# An antibody Fv against plant SUI1

The target was a flowering-plant homolog of SUI1, a translation factor involved in start-codon selection.

Target sequence: MSDLDIQIPTAFDPFSEANAGDSGAAAGSKDYVHVRIQQRNGRKSLTTVQGLKKEFSYNKILKDLKKEFCCNGTVVQDPELGQVIQLQGDQRKNVSNFLVQAGIVKKEHIKIHGF

Starting Fv: VH: EVQLQQSGAELVKPGASVKLSCTASGFSRKIRLAHWVKQRPEQGLEWIGRIIVLLDDTKYDPKFQGKATITADTSSNTAYLQLSSLTSEDTAVYYCARMLEEDYWGQGTTLTVSS VL: DIVLTQSQKFMSTSVGDRVSVTCKASQNIGSYLAWYQQKPGQSPKALIYSASSRYSGVPDRFTGSGSGTDFTLTISNVQSEDLAEYFCQQSYSEVYTFGGGTKLEIK

The site combined a hydrophobic patch, formed by target Phe56, Ile61, Phe98 and Ile104, with charged helix residues such as Glu68 and a loop running from Lys106 to His109. All structures and binding effects described here were computed, and none was measured.

Binder residues are marked VH or VL, and unmarked residues belong to the target. Numbering is sequential along each chain. Each mutant was compared with its parent, the best design at that point.

## VL CDR1 and the VH contact loops

Leucine in place of VL Gly30 was predicted to be neutral and was not kept. Neither residue made lasting contact with the target, although elsewhere VH Lys30 lost its salt bridge to Glu68.

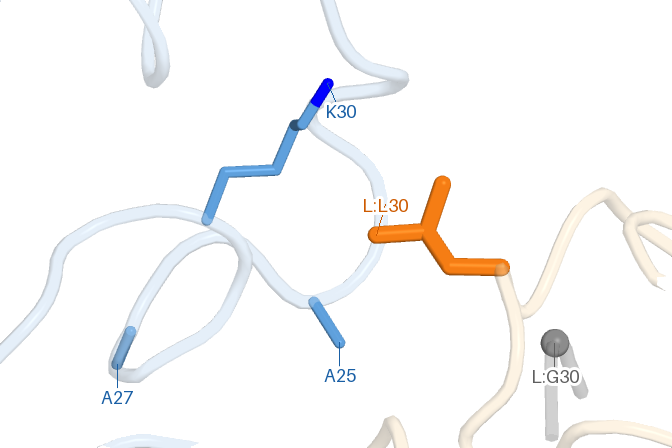
Leucine (new, orange) in place of VL Gly30 (old, gray), with target Ala25, Ala27 and Lys30 in blue. Only one of the repeated predictions is pictured each time, with dashes for its possible hydrogen bonds; the text counts only contacts that most of the models share.

Tyrosine in place of VH Leu55, with serine in place of VH Glu102, was predicted to be strongly deleterious. The CDR2 leucine had packed against Phe56, Lys60 and Ile61, and the CDR3 glutamate had hydrogen-bonded to Gln101. The mutant could not be placed reliably on the target, and neither mutation could be singled out.

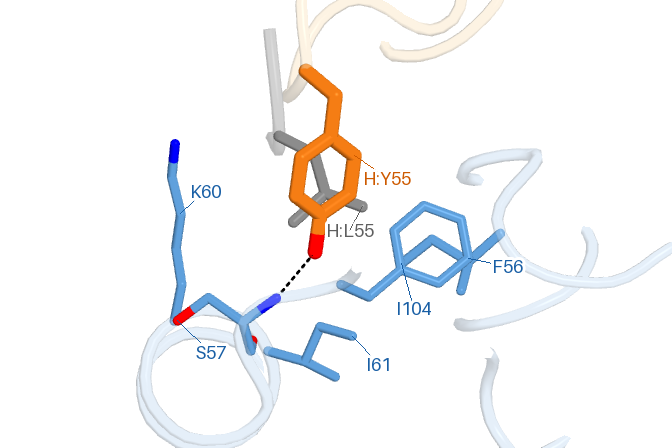
Tyrosine in place of VH Leu55, with target Phe56, Lys60 and Ile61.

A mutant with isoleucine in place of VH Leu55 and tyrosine in place of VL Gly30 was predicted to be deleterious. Isoleucine kept Phe56 and Ile61 but lost Lys60, while the tyrosine only grazed Ala27 and Ser29. VH Lys30 also parted from Glu68, and VL Tyr49 from Lys107.

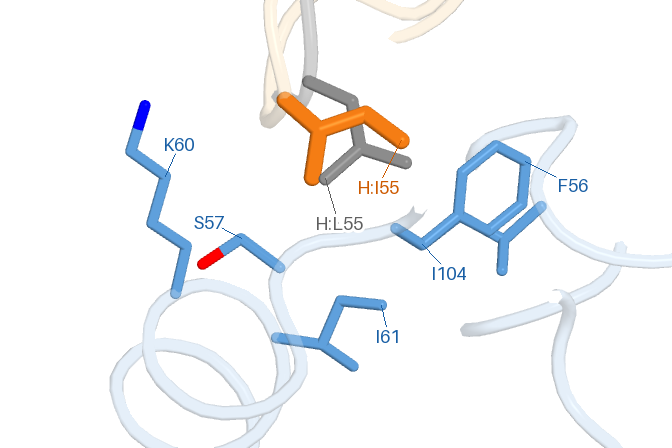
Isoleucine in place of VH Leu55, with target Phe56, Lys60 and Ile61.

For glycine in place of VH Ile52, the prediction was strongly deleterious. This CDR2 isoleucine had rested against Phe56, Gly103 and Ile104. No dependable complex emerged without it, suggesting that its side chain anchored the loop on the hydrophobic patch.

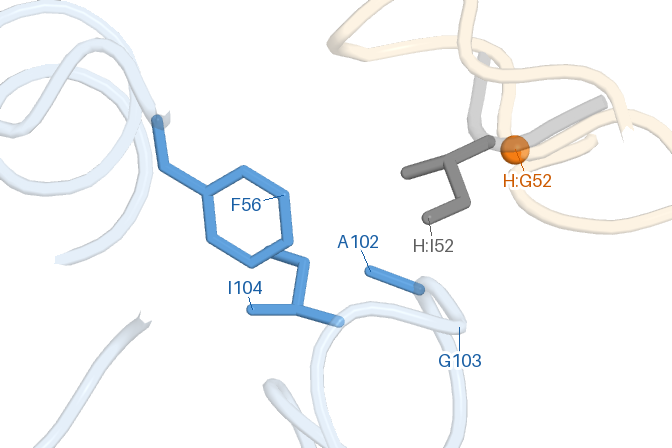
Glycine in place of VH Ile52, with target Phe56, Gly103 and Ile104.

Aspartate in place of VH Ile52 and methionine in place of VH Asp57 were together predicted to be strongly deleterious. VH Asp57 had only brushed Phe56, so a charge at the hydrophobic contact of VH Ile52 seemed the likelier problem, though the mutant's placement was too uncertain to show it.

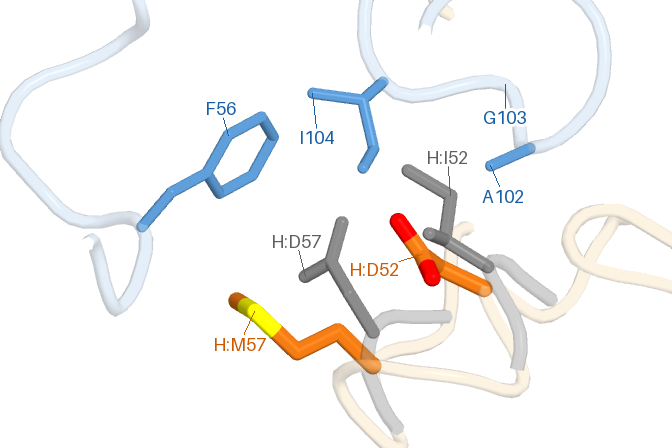
Aspartate in place of VH Ile52 and methionine in place of VH Asp57, overlaid on the parent's pose with target Phe56 and Ile104.

Combining isoleucine in place of VH Leu33 with tryptophan in place of VL Tyr96 was predicted to be deleterious. In VH CDR1, isoleucine retained the packing on Ala102 but not Gly103, while tryptophan lost the tyrosine's faint contact with Lys106. The salt bridge from VH Lys30 to Glu68 and the hydrogen bond from VL Tyr49 to Lys107 also disappeared.

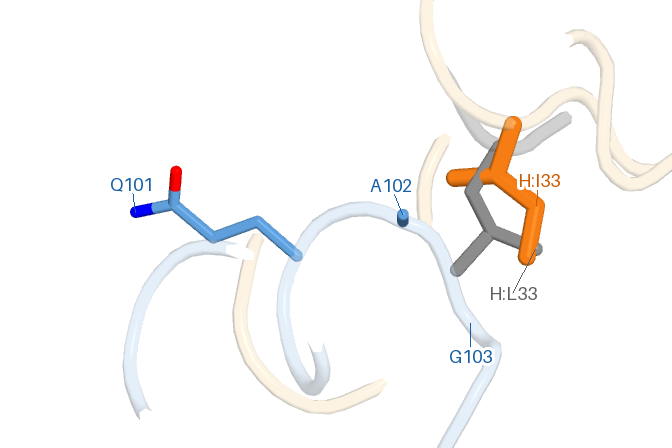
Isoleucine in place of VH Leu33, with target Gln101, Ala102 and Gly103.

## The charged loop and the hydrophobic patch

Aspartate in place of VL Ser91 was predicted to be beneficial, and this mutant became the parent. The CDR3 residue kept its backbone hydrogen bond to Lys106 and added packing and a salt bridge with that lysine. The charge pairing apparently outweighed the nearness of acidic Glu108 and the loss of Lys107's salt bridge with VH Glu101 and contacts with VL Tyr49.

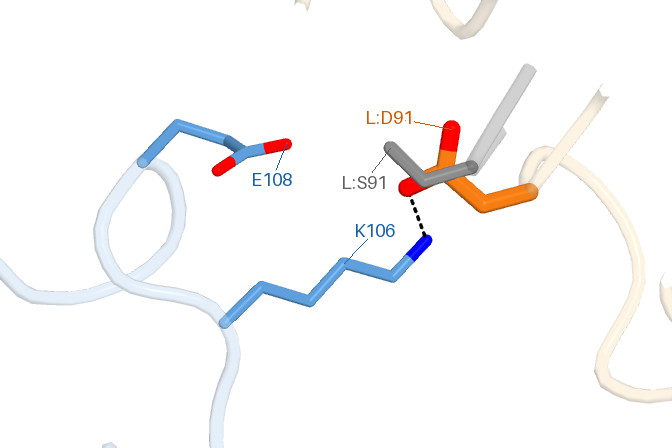
Aspartate in place of VL Ser91, with target Lys106 and Glu108.

Valine in place of VH Ile52 was predicted to be strongly deleterious. In this parent, isoleucine touched Gly103 and Ile104, whereas valine reached only Gly103. VH Arg32 also lost a hydrogen bond to Gln101. So large a cost for removing one carbon suggested that hydrophobicity was insufficient without the matching shape.

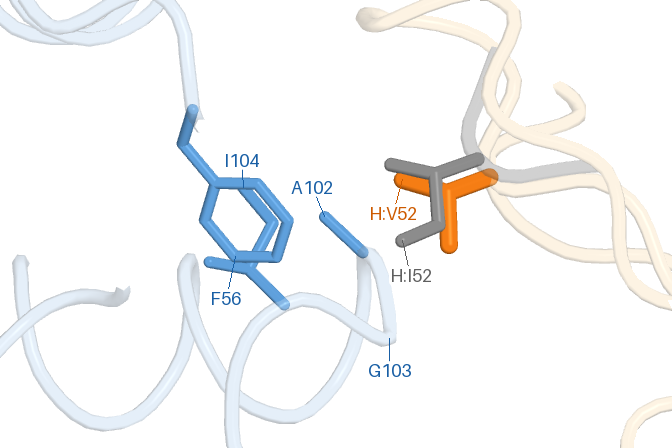
Valine in place of VH Ile52, with target Gly103 and Ile104.

With asparagine in place of VH Ile52, the predicted effect was strongly deleterious, and no trustworthy arrangement was found. A polar amide was probably a poor substitute for hydrocarbon against Gly103 and Ile104.

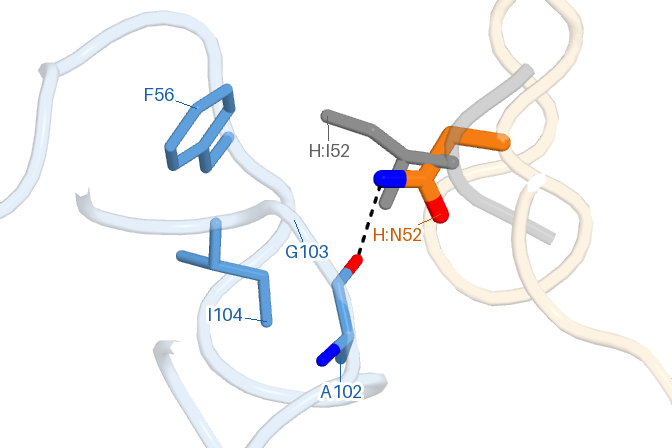
Asparagine in place of VH Ile52, with target Gly103 and Ile104.

Valine in place of VH Leu55, paired with phenylalanine in place of VL Tyr32, was predicted to be deleterious. Valine held Phe56 and Ile61 but no longer reached Ile104. In VL CDR1, phenylalanine lay against Glu108 and His109 but, lacking a hydroxyl, gave up the hydrogen bond to His109. Either loss could have mattered.

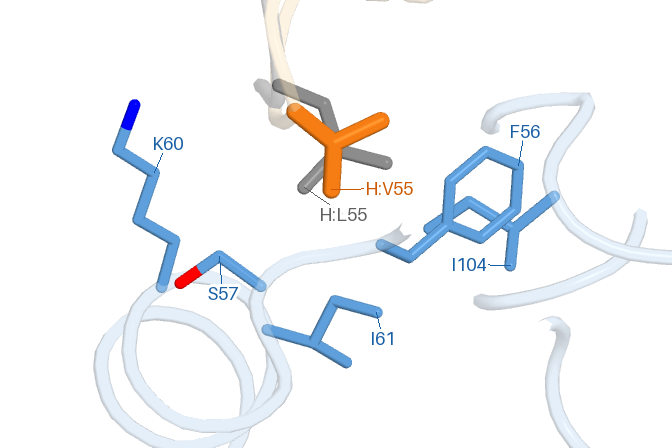
Valine in place of VH Leu55, with target Phe56, Ile61 and Ile104.

Phenylalanine in place of VH Ile52 plus glutamate in place of VL Tyr32 gave a strongly deleterious prediction, with no reliable complex. The ring may have crowded Gly103 and Ile104, or the glutamate may have sacrificed the His109 contact while bringing negative charge near Glu108.

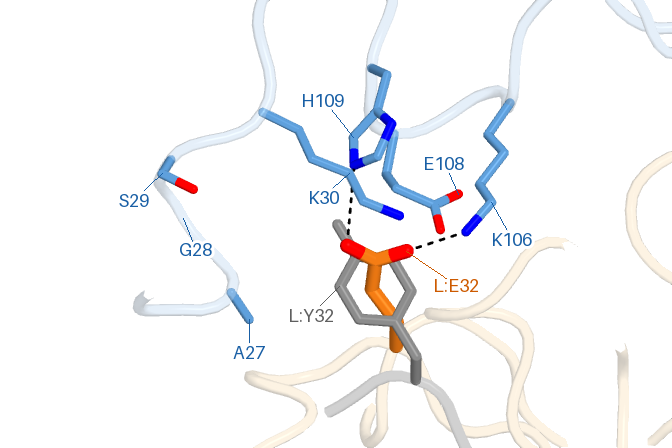
Glutamate in place of VL Tyr32, with target Lys106, Glu108 and His109.

Glycine in place of VH Leu54 and glutamate in place of VL Asp91 were jointly predicted to be strongly deleterious. Glycine removed a side chain that had spanned Lys60, Ile61, Asp64 and Phe98, while the longer acid may have fitted Lys106 less well. The binding geometry was too uncertain to separate these explanations.

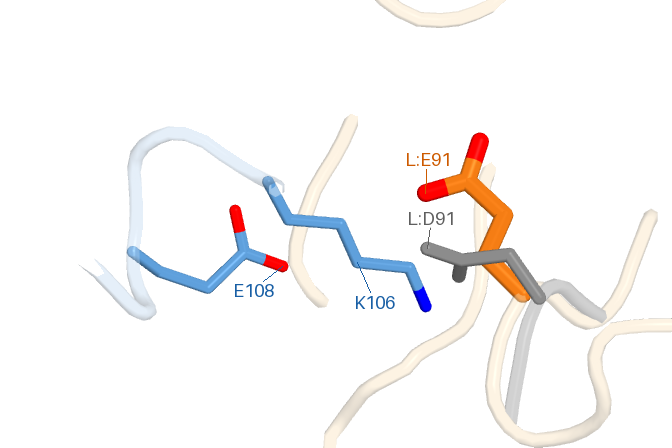
Glutamate in place of VL Asp91, overlaid on the parent's pose with target Lys106 and Glu108.

## Around target Glu68 and Glu108

Lysine in place of VH Arg32, with aspartate in place of VH Glu101, was predicted to be beneficial, and both were carried forward. Lysine still packed on Gln101 and Ala102 but lost arginine's Glu68 salt bridge, Gln101 hydrogen bond and Phe98 contact. The shorter CDR3 acid stayed against Val100 and Lys107 and gained a hydrogen bond to the Lys107 backbone, while VL Ser50 gained one to Glu108. These bonds may have offset the losses, but neither mutation was tested alone.

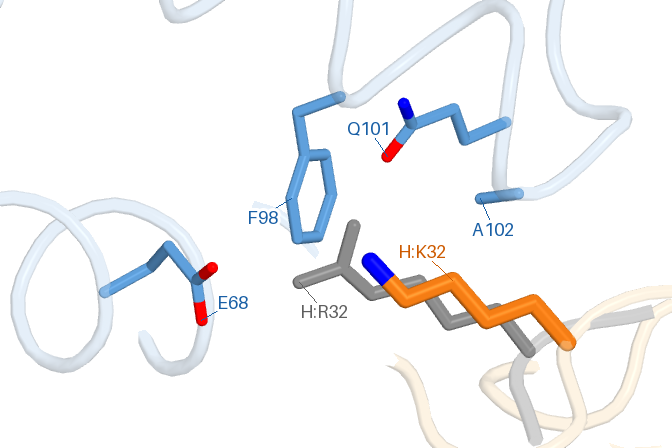
Lysine in place of VH Arg32, with target Glu68, Phe98, Gln101 and Ala102.

Arginine in place of both VH Lys30 and VL Ser50 was predicted to be beneficial, giving a new parent. VH Arg30 approached the like-charged Lys67, where the lysine had made no stable contact. In VL CDR2, arginine traded serine's hydrogen bond to Glu108 for packing. These contacts did not readily explain the gain, which may have been indirect: VH Lys32 now engaged Glu68 and Phe98, and VH Leu33 met Ala102.

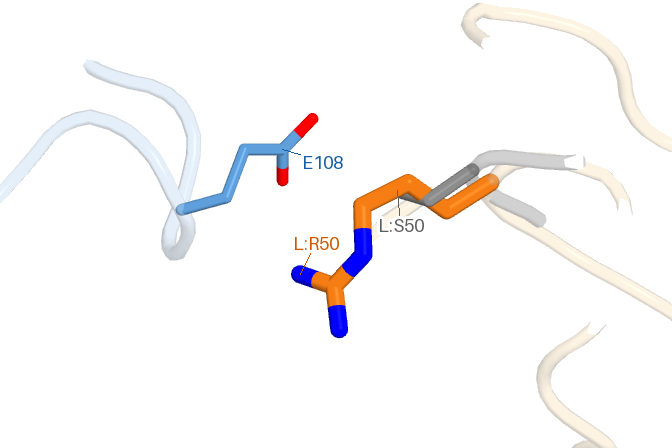
Arginine in place of VL Ser50, with target Glu108.

## VH CDR2 and the CDR3 loops

Proline in place of VH Leu55 was predicted to be strongly deleterious. Leucine had covered Phe56, Lys60, Ile61 and Ile104, and the mutant found no convincing position on the target. Proline probably lacked the reach and may have distorted the loop.

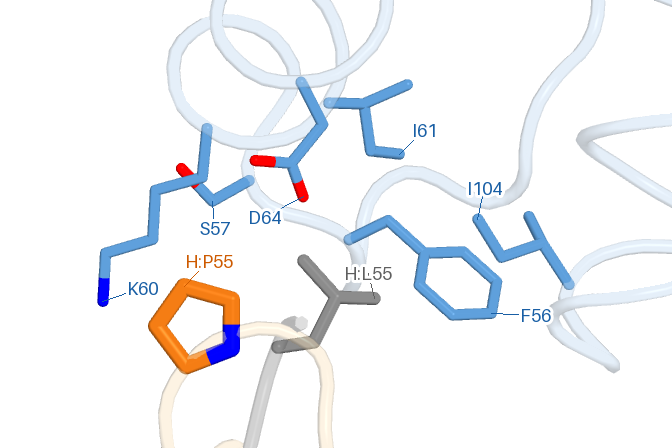
Proline in place of VH Leu55, with target Phe56, Lys60, Ile61 and Ile104.

For leucine in place of VH Asp57 with tryptophan in place of VL Asp91, the prediction was deleterious. Leucine turned a glancing contact with Phe56 into packing. Tryptophan lay against Glu108 but gave up the salt bridge and backbone hydrogen bond to Lys106, and VH Asp101 let go of Lys107. The added packing apparently could not replace these polar contacts.

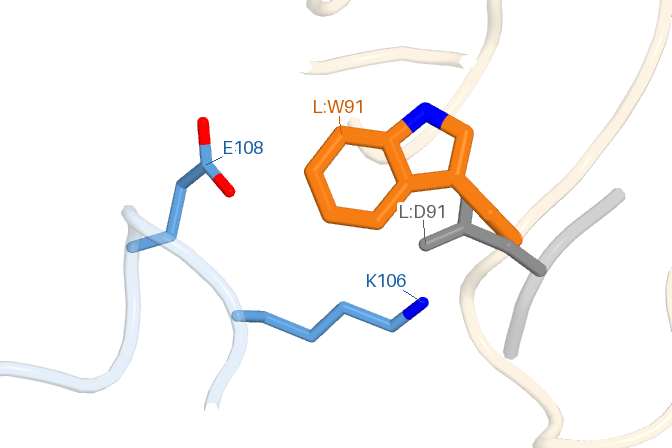
Tryptophan in place of VL Asp91, with target Lys106 and Glu108.

Valine in place of VH Asp57, alongside glutamine in place of VH Leu100, was predicted to be deleterious. The new side chains packed on Phe56 and Lys106, respectively, which the old ones had only skimmed. However, VH Lys32 lost Glu68 and Phe98, and VH Leu33 lost Ala102, possibly outweighing those gains.

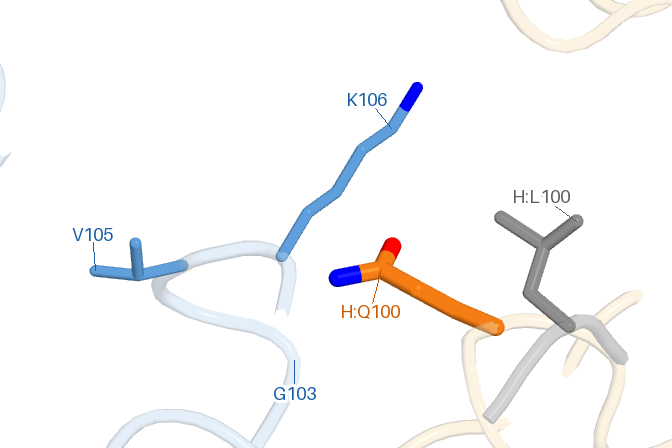
Glutamine in place of VH Leu100, with the parent overlaid on the mutant's pose beside target Gly103, Val105 and Lys106.

## The whole interface

The best design carried VH Arg30, VH Lys32, VH Asp101, VL Arg50 and VL Asp91. Together these mutations were predicted to be strongly beneficial relative to the start, and the interface was modelled with confidence.

Final Fv: VH: EVQLQQSGAELVKPGASVKLSCTASGFSRRIKLAHWVKQRPEQGLEWIGRIIVLLDDTKYDPKFQGKATITADTSSNTAYLQLSSLTSEDTAVYYCARMLDEDYWGQGTTLTVSS VL: DIVLTQSQKFMSTSVGDRVSVTCKASQNIGSYLAWYQQKPGQSPKALIYRASSRYSGVPDRFTGSGSGTDFTLTISNVQSEDLAEYFCQQDYSEVYTFGGGTKLEIK

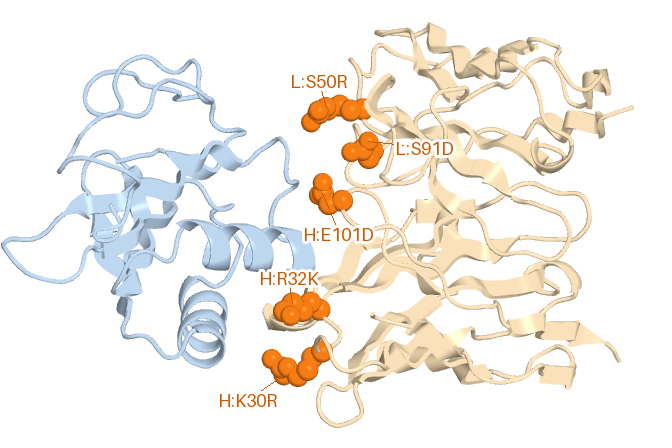
The final complex, with the target pale blue, the binder pale orange and side chains that differ from the start as orange spheres.

The predictions favored closely fitted aliphatic side chains on the hydrophobic patch: VH Ile52, VH Leu54 and VH Leu55, supported by VH Leu33. On the charged loop, they favored short acids, most clearly VL Asp91 against Lys106 and, as part of a pair, VH Asp101 at the Lys107 backbone. The preferred design also set VH Lys32 against Glu68, VL Arg50 against Glu108, a hydrogen-bonding VL Tyr32 against His109, and the unvaried VL Glu94 against Lys53.

The predictions most clearly disfavored shrinking VH Ile52 or making it polar, and putting proline in place of VH Leu55. Every other replacement of the three VH CDR2 anchors also fared poorly, though only in double mutants. Extra hydrophobic packing in place of VH Asp57 was not favored in mutants that lost the salt bridge to Lys106 or Glu68.